User: The target is an archaeal nucleotidyltransferase domain protein.

Target sequence: MSFNLNKELELIKKIKGFEHVRFIFLYGSTATGSAMKDSDIDIGIYYEGPENEASKFRLKVLIELASDKYDVKIFQQLPLYIKKEVIKGKLIYSNDLSFVNEVALDTIKDFNYFKKYYYDYIGLEMIT

Starting nanobody, numbered sequentially along the chain: EVQLVESGGGLVQAGGSLRLSCVASGITVKDDVLAWYRQPPGNERDWVATIHGDSIQYADSVKGRFTVSRDNAKNTLYLQMNSLEPEDTATYYCWDLNNEIWGQGTLVTVSS

Backbone model:
Amino acid sequence: MSFNLNKELELIKKIKGFEHVRFIFLYGSTATGSAMKDSDIDIGIYYEGPENEASKFRLKVLIELASDKYDVKIFQQLPLYIKKEVIKGKLIYSNDLSFVNEVALDTIKDFNYFKKYYYDYIGLEMIT
Amino acid sequence: EVQLVESGGGLVQAGGSLRLSCVASGITVKDDVLAWYRQPPGNERDWVATIHGDSIQYADSVKGRFTVSRDNAKNTLYLQMNSLEPEDTATYYCWDLNNEIWGQGTLVTVSS
């Protein structure tokens, strides 16, 4: 199922502070087309700025969307394995596609590095 | 089987043109963030261009000479390379961000 957030994106673009947003992904089961009817819509936002300003922007997005079916997260504040899940989702906005690629490749690199050390730690061979 | 397969590389004289293809199989790529990268001999992979939906962005070094296009019916990404220079010599790779898949690469050699 192809899912888009065109109306939601237009609302988000009007929020004061949007000029600091580098990208937005739709992720989770909704993005992969495996969502059940009651699934939340997971939105990951890369906000360039101090952590407190990013958190305020997140709250403004939740208010503007005015529905509890949306789960909005700030990409930089997520654990690594969730960052990996976000970049596998659907890109719905970016101001610089090369930045999206850079962050995605860095996230994959960091995740694979973490996986390698974890497997070394418990004596397991990496699955390739 | 899920894969990306590049083709169209070869030997070309400086000033010439080539068109590369990247055919996806086992997945549909029309909504994906797709990119071209290149790896010059003995160097790291460099970003060339990215396409997502109607948005395309190019590296400064190829802007105006290279054009990315997509044929969704054929599940294929293209890279039209014009005005080739010896510095464009590299193995060219197709990348699908969403599926985390690289193609195997196609070699482009530009002779002076």

All structures and binding outcomes here are predictions from modeled complexes, not measurements.

What happens with H to M at position 52 and N to W at position 98 of the binder?

Reply: These swaps are predicted to weaken binding greatly, so the starting nanobody remains the parent sequence. In the parent, binder H52 in CDR2 rests against target L91, and binder N98 in CDR3 hydrogen-bonds to the backbone of target G89. The new design has no reliable placement, leaving each swap's role unclear.

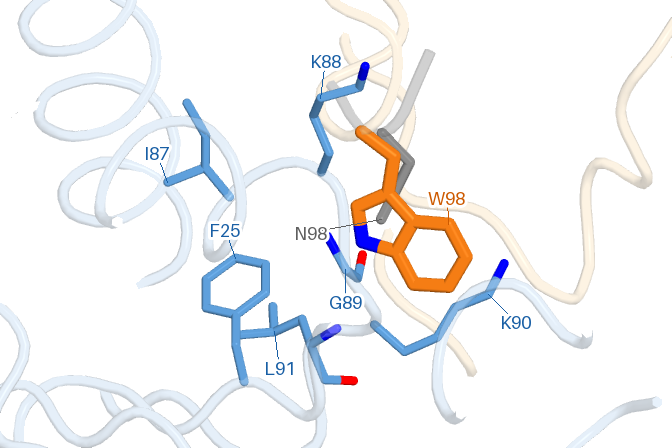
N to W at position 98, overlaid on the parent pose, with the old side chain gray, the new one orange and target residues including K88, G89 and L91 blue. Only one of the repeated predictions is pictured each time, with dashes for its possible hydrogen bonds; some don't hold up in repeat predictions, and the text doesn't count them.

User: What about W to F at position 95?

Reply: This design is expected to be a much weaker binder. Binder W95 in CDR3 lies against L105 on a target helix, and with phenylalanine the pose becomes uncertain. An aromatic ring alone seems insufficient; tryptophan's larger surface or its ring NH may be needed.

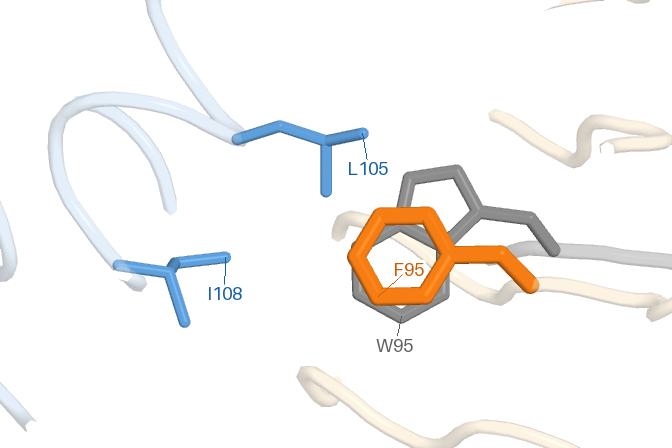
W to F at position 95, beside target L105 and I108.

User: And D to E at position 32 with T to N at position 50?

Reply: The pair is predicted to impair binding severely. Binder D32 in CDR1 has no lasting target contact, whereas T50 in CDR2 touches target L97 and N101 and hydrogen-bonds to the latter. Asparagine may fit there less well than branched threonine, but no dependable complex emerges to confirm that.

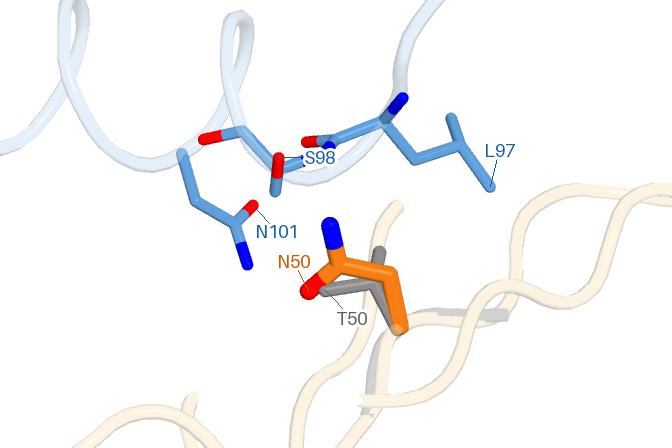
T to N at position 50, overlaid on the parent pose near target L97, S98 and N101.

User: How does D to Y at position 31 fare with N to T at position 98?

Reply: It is a poorer predicted binder. Binder position 31 in CDR1 makes no stable contact before or after. T98 only grazes target K88 and G89, losing asparagine's hydrogen bond, and binder L97 loses contact with target I87. Threonine's hydroxyl may not reach the target backbone.

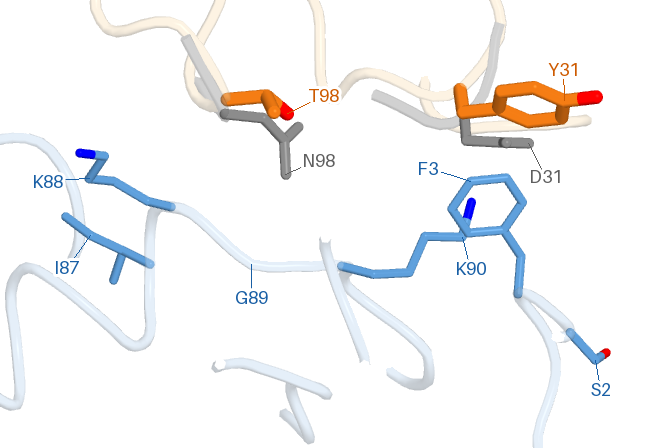
N to T at position 98 and D to Y at position 31, with target S2, F3, K88 and G89.

User: Suppose D to Q at position 31 accompanies N to T at position 98?

Reply: This too is predicted to weaken binding. Binder Q31 now brushes target S2 and K90, while T98 again lacks the bond to target G89. The shared threonine is a plausible cause, although neither design isolates it.

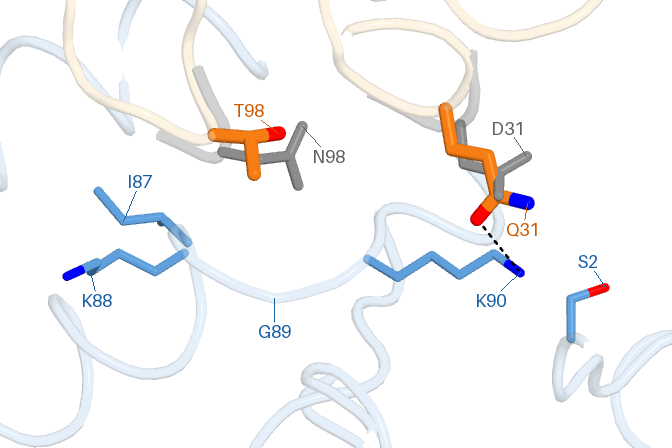
N to T at position 98 and D to Q at position 31, with target S2, G89 and K90.

User: What does S to A at position 55 do?

Reply: Predicted binding is essentially unchanged, and the parent sequence stays. Either side chain at this CDR2 position only skims target L97, so the serine hydroxyl appears dispensable. Binder L97 loses its contact with target I87 at no evident cost.

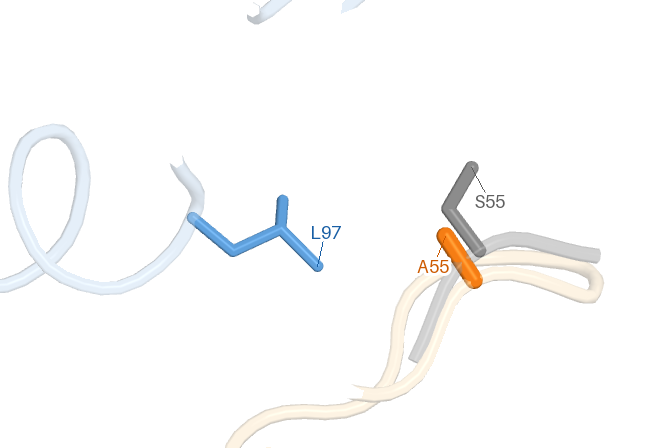
S to A at position 55, beside target L97.

User: And S to A at position 55 together with E to Q at position 100?

Reply: This design is predicted to strengthen binding and becomes the parent sequence. Binder E100 in CDR3 forms a salt bridge with target K84 and lies against K84, K88 and I108. Q100 keeps that packing and replaces the salt bridge with hydrogen bonds to the side chain and backbone of K84. Elsewhere, binder W95 gains a hydrogen bond to target N101, binder L97 reaches target V100 and N101, and binder T50 loses its packing against N101.

Binder A55 still only skims target L97 and is neutral alone, so glutamine probably supplies the gain. Unlike glutamate, its amide can both donate and accept hydrogen bonds.

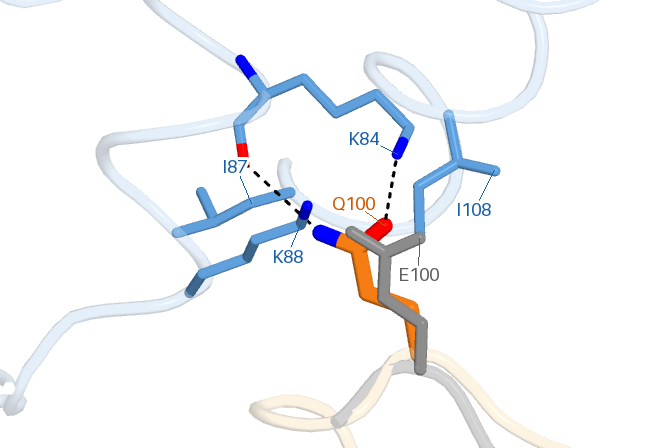
E to Q at position 100, among target K84, I87, K88 and I108.

User: What follows from A to G at position 55 and Q to R at position 100?

Reply: The result is a far poorer predicted binder, with no trustworthy pose. Arginine would bring a positive charge beside target K84 and K88, replacing the amide bonded to K84. Glycine gives up little contact but could loosen CDR2, so either swap may contribute.

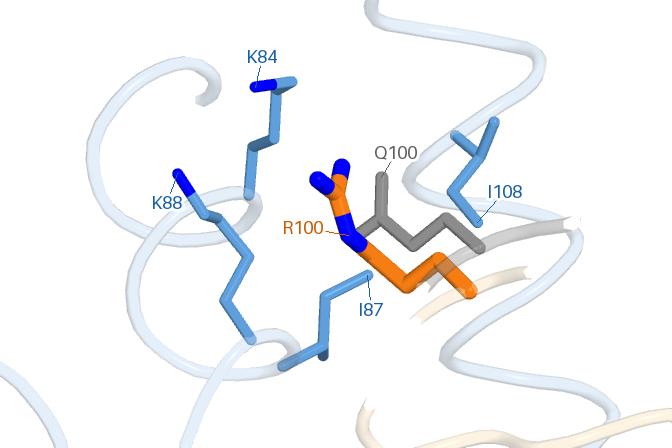
Q to R at position 100, near target K84, K88 and I108.

User: How about G to L at position 53 with I to T at position 56?

Reply: Together they are predicted to improve binding, and both enter the parent sequence. Neither CDR2 position holds a steady target contact before or after. However, binder Q57 gains a hydrogen bond to the backbone of target S98, and binder Q100 now meets target I87. A subtle shift of the loop could be responsible, though direct contacts do not explain the gain or separate the swaps.

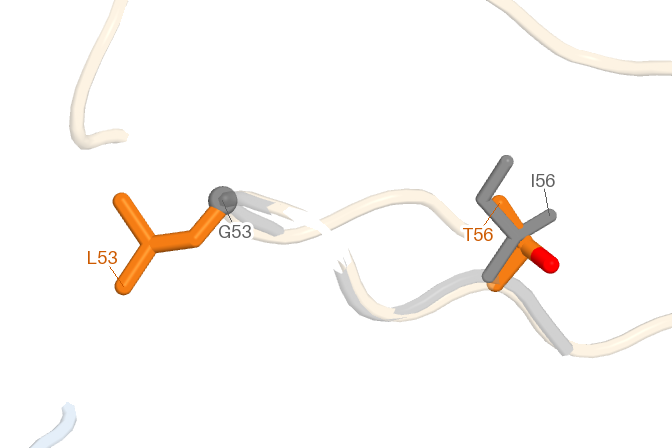
G to L at position 53 and I to T at position 56, with no target residue close enough to draw.

User: What about D to Y at position 31 and L to H at position 97?

Reply: This is expected to be a much weaker binder, and its position on the target is unresolved. Binder D31 has no stable contact in the parent, but L97 in CDR3 nestles among target F25, I87, V100, N101 and A104. That mostly hydrophobic patch probably suits leucine better than a polar ring.

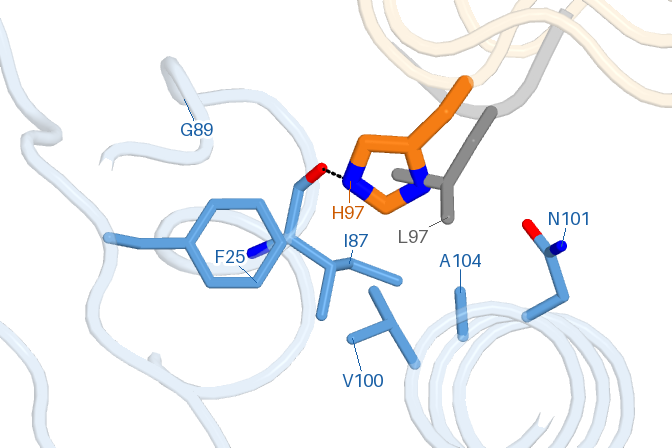
L to H at position 97, with target F25, I87, V100 and A104.

User: And Q to T at position 57 plus L to S at position 97?

Reply: These swaps are predicted to impair binding sharply. Binder Q57 in CDR2 hydrogen-bonds to target D96 and the backbone of L97 and S98, whereas T57 merely brushes target L97. Binder S97 retains only faint contact with target I87, N101 and A104, and binder W95 loses its bond to N101. Both replacements seem too short for their sites.

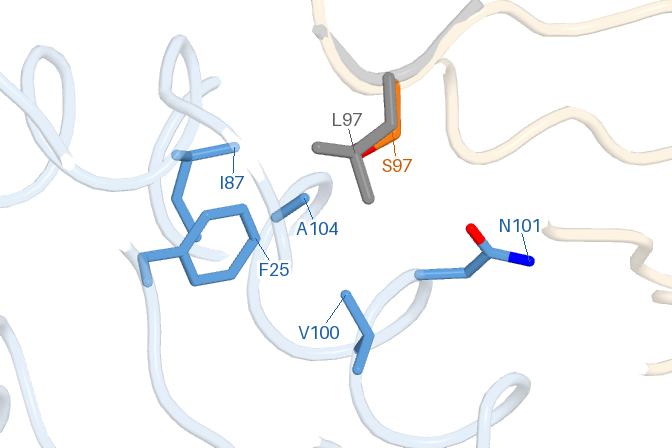
L to S at position 97, with target F25, I87, N101 and A104.

User: What happens with A to F at position 55 and Q to Y at position 100?

Reply: They are predicted to weaken binding substantially, and no convincing complex forms. Tyrosine removes the amide that bonds to target K84, while phenylalanine adds bulk where alanine just reaches target L97. Lost hydrogen bonds, crowding or both could be responsible.

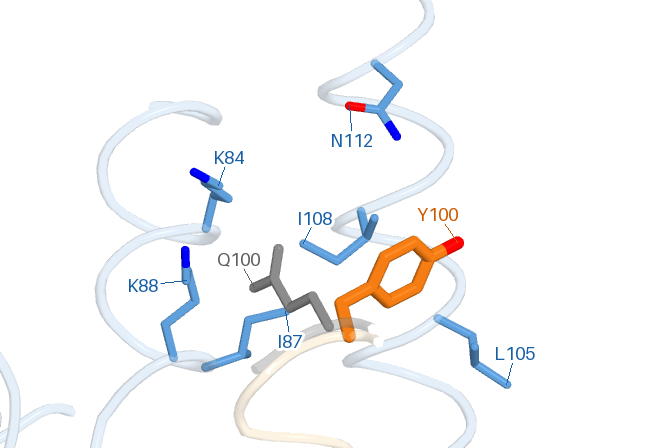
Q to Y at position 100, near target K84, K88 and I108.

User: How does L to F at position 97 do with N to P at position 98?

Reply: The design is a far poorer predicted binder and cannot be placed reliably. Phenylalanine is hydrophobic, but its rigid ring may not fit leucine's space between target I87 and A104. Proline removes the amide bonded to target G89 and may also distort CDR3.

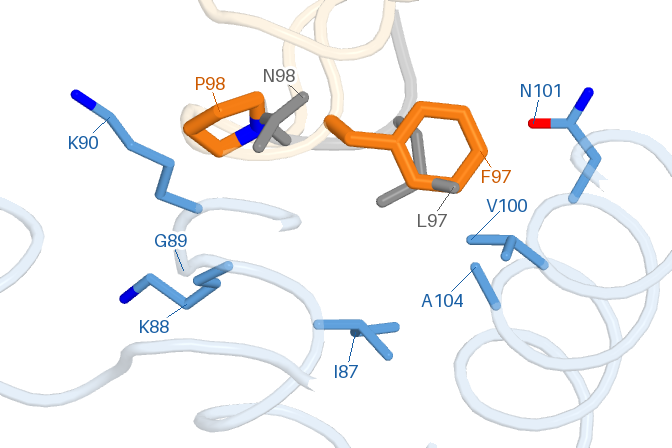
L to F at position 97 and N to P at position 98, with target I87, G89 and A104.

User: What does N to Q at position 98 do?

Reply: This swap is predicted to strengthen binding and joins the parent sequence. Binder Q98 preserves the hydrogen bond to the backbone of target G89 and adds packing against K88, although binder Q100 loses contact with target I87. The extra methylene appears to let the side chain lie along the lysine while its amide still reaches the neighboring loop.

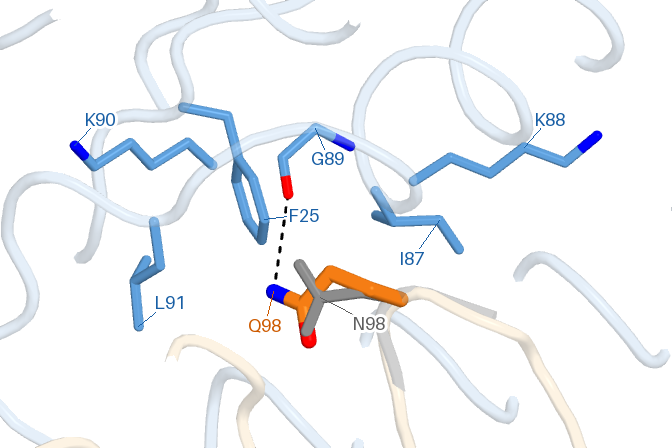
N to Q at position 98, beside target K88, G89 and K90.

User: And H to R at position 52 with L to F at position 97?

Reply: A much weaker binder is expected, with no well-defined pose. In the parent, binder H52 sits against target L91 and L97, a nonpolar surface that may disfavor charged arginine. Phenylalanine could again crowd the patch around target F25 and I87, but its separate effect is unknown.

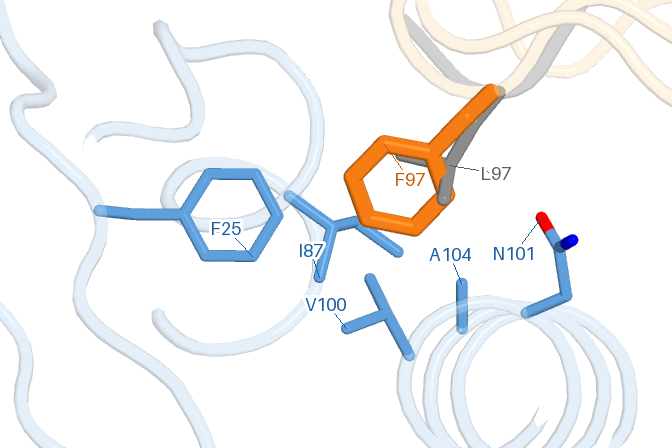
L to F at position 97, overlaid on the parent pose among target F25, I87, V100 and A104.

User: What about W to Q at position 95 and L to V at position 97?

Reply: The combination is predicted to impair binding greatly. Binder W95 covers target L105 and I108, whereas Q95 only grazes N101 and L105. Binder V97 scarcely reaches the patch that leucine fills, and binder Q100 loses its hydrogen bonds and packing with target K84. Shrinking both side chains may unseat the neighboring part of CDR3.

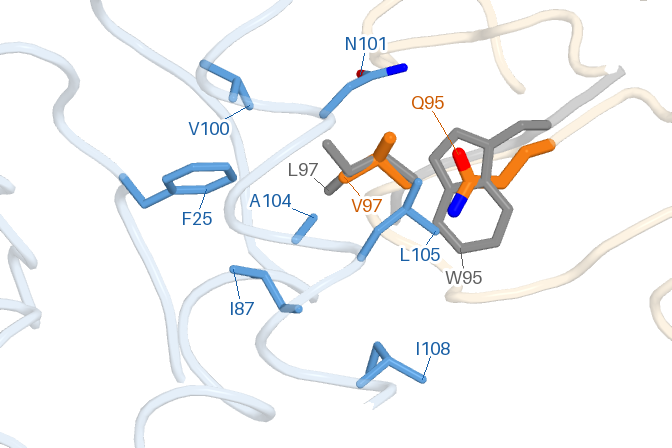
L to V at position 97 and W to Q at position 95, with target I87, A104, L105 and I108.

User: How about H to F at position 52 plus Q to N at position 57?

Reply: This makes a much poorer predicted binder. Binder F52 keeps histidine's contacts with target L91 and L97. Binder N57 still bonds to target D96 but loses the backbone bonds to target L97 and S98. That suggests the shorter amide lacks reach, though a cost from phenylalanine cannot be excluded.

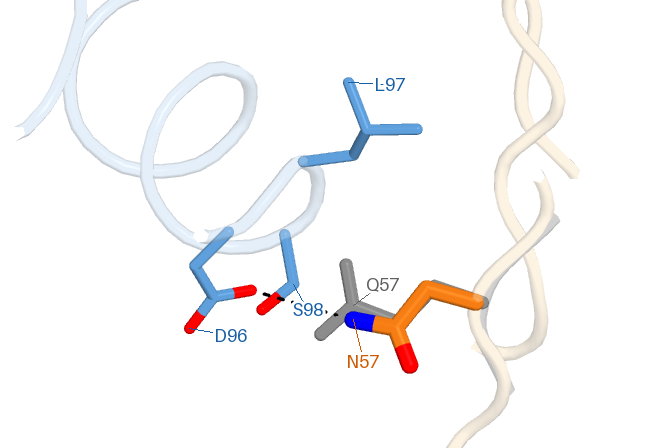
Q to N at position 57, beside target D96, L97 and S98.

User: What comes of H to M at position 52 and Q to I at position 98?

Reply: These swaps are predicted to weaken binding severely, leaving the arrangement of the chains uncertain. Isoleucine's side chain cannot reproduce glutamine's hydrogen bond to target G89, and flexible methionine may cover target L91 and L97 less well than a flat ring.

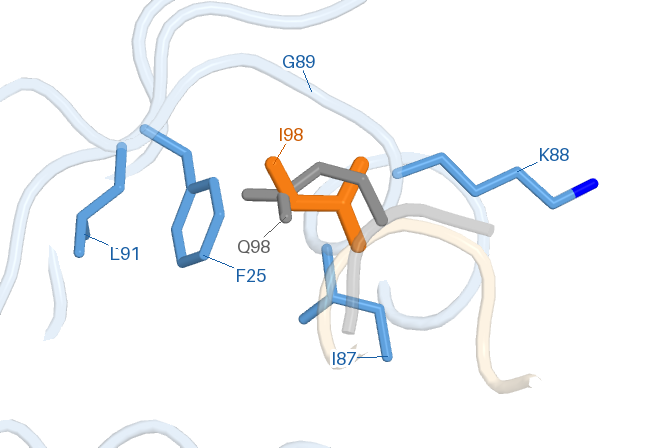
Q to I at position 98, overlaid on the parent pose near target K88, G89 and L91.

User: And A to Y at position 35 with H to F at position 52?

Reply: This design is expected to be a far weaker binder and lacks a credible pose. Binder A35 in CDR1 lightly touches target N101, so tyrosine may not have room. The swap at binder position 52, facing target L91 and L97, could also contribute.

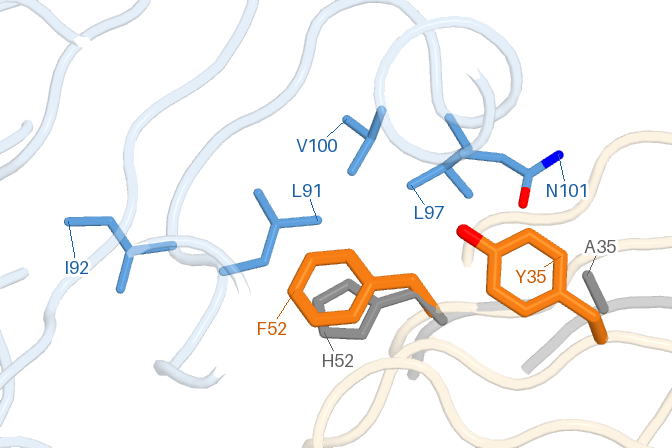
H to F at position 52 and A to Y at position 35, with target L91, L97 and N101.

User: Which design is best overall, and what does this target want from a binder?

Reply: The best predicted binder is: EVQLVESGGGLVQAGGSLRLSCVASGITVKDDVLAWYRQPPGNERDWVATIHLDATQYADSVKGRFTVSRDNAKNTLYLQMNSLEPEDTATYYCWDLQNQIWGQGTLVTVSS

It carries G to L at position 53, S to A at position 55, I to T at position 56, N to Q at position 98 and E to Q at position 100. Its interface is modeled with confidence, and it is expected to be a much stronger binder than the starting nanobody.

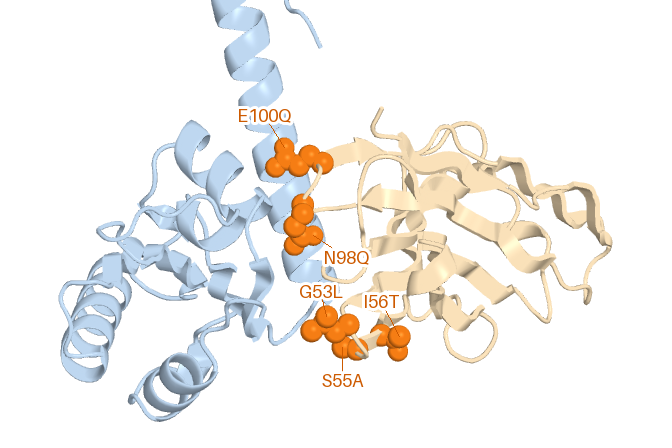
The whole final complex, with the target pale blue, the binder pale orange and side chains that differ from the start as orange spheres.

The predictions favor a closely fitted hydrophobic center: tryptophan at binder position 95 against target L105 and I108, and leucine at binder position 97 in the patch around target F25, I87, V100 and A104. Binder H52 and V33 cover target L91. The binder's framework adds Y37 and W102 against target L105 and W47 against target S98, though these positions and V33 are never varied.

Around that center, they favor neutral hydrogen-bonding side chains with enough reach: binder Q57 for target D96 and the adjacent backbone, Q98 for target K88 and G89, and Q100 for target K84, alongside T50 for target N101. Binder L53 and T56 help as a pair, apparently indirectly.

They disfavor shrinking binder W95, even to phenylalanine. Less certainly, because the evidence comes from paired swaps, they argue against replacing binder T50, H52 or L97, shortening Q57, removing the amide at position 98, placing arginine or tyrosine at position 100, or adding bulk at position 35.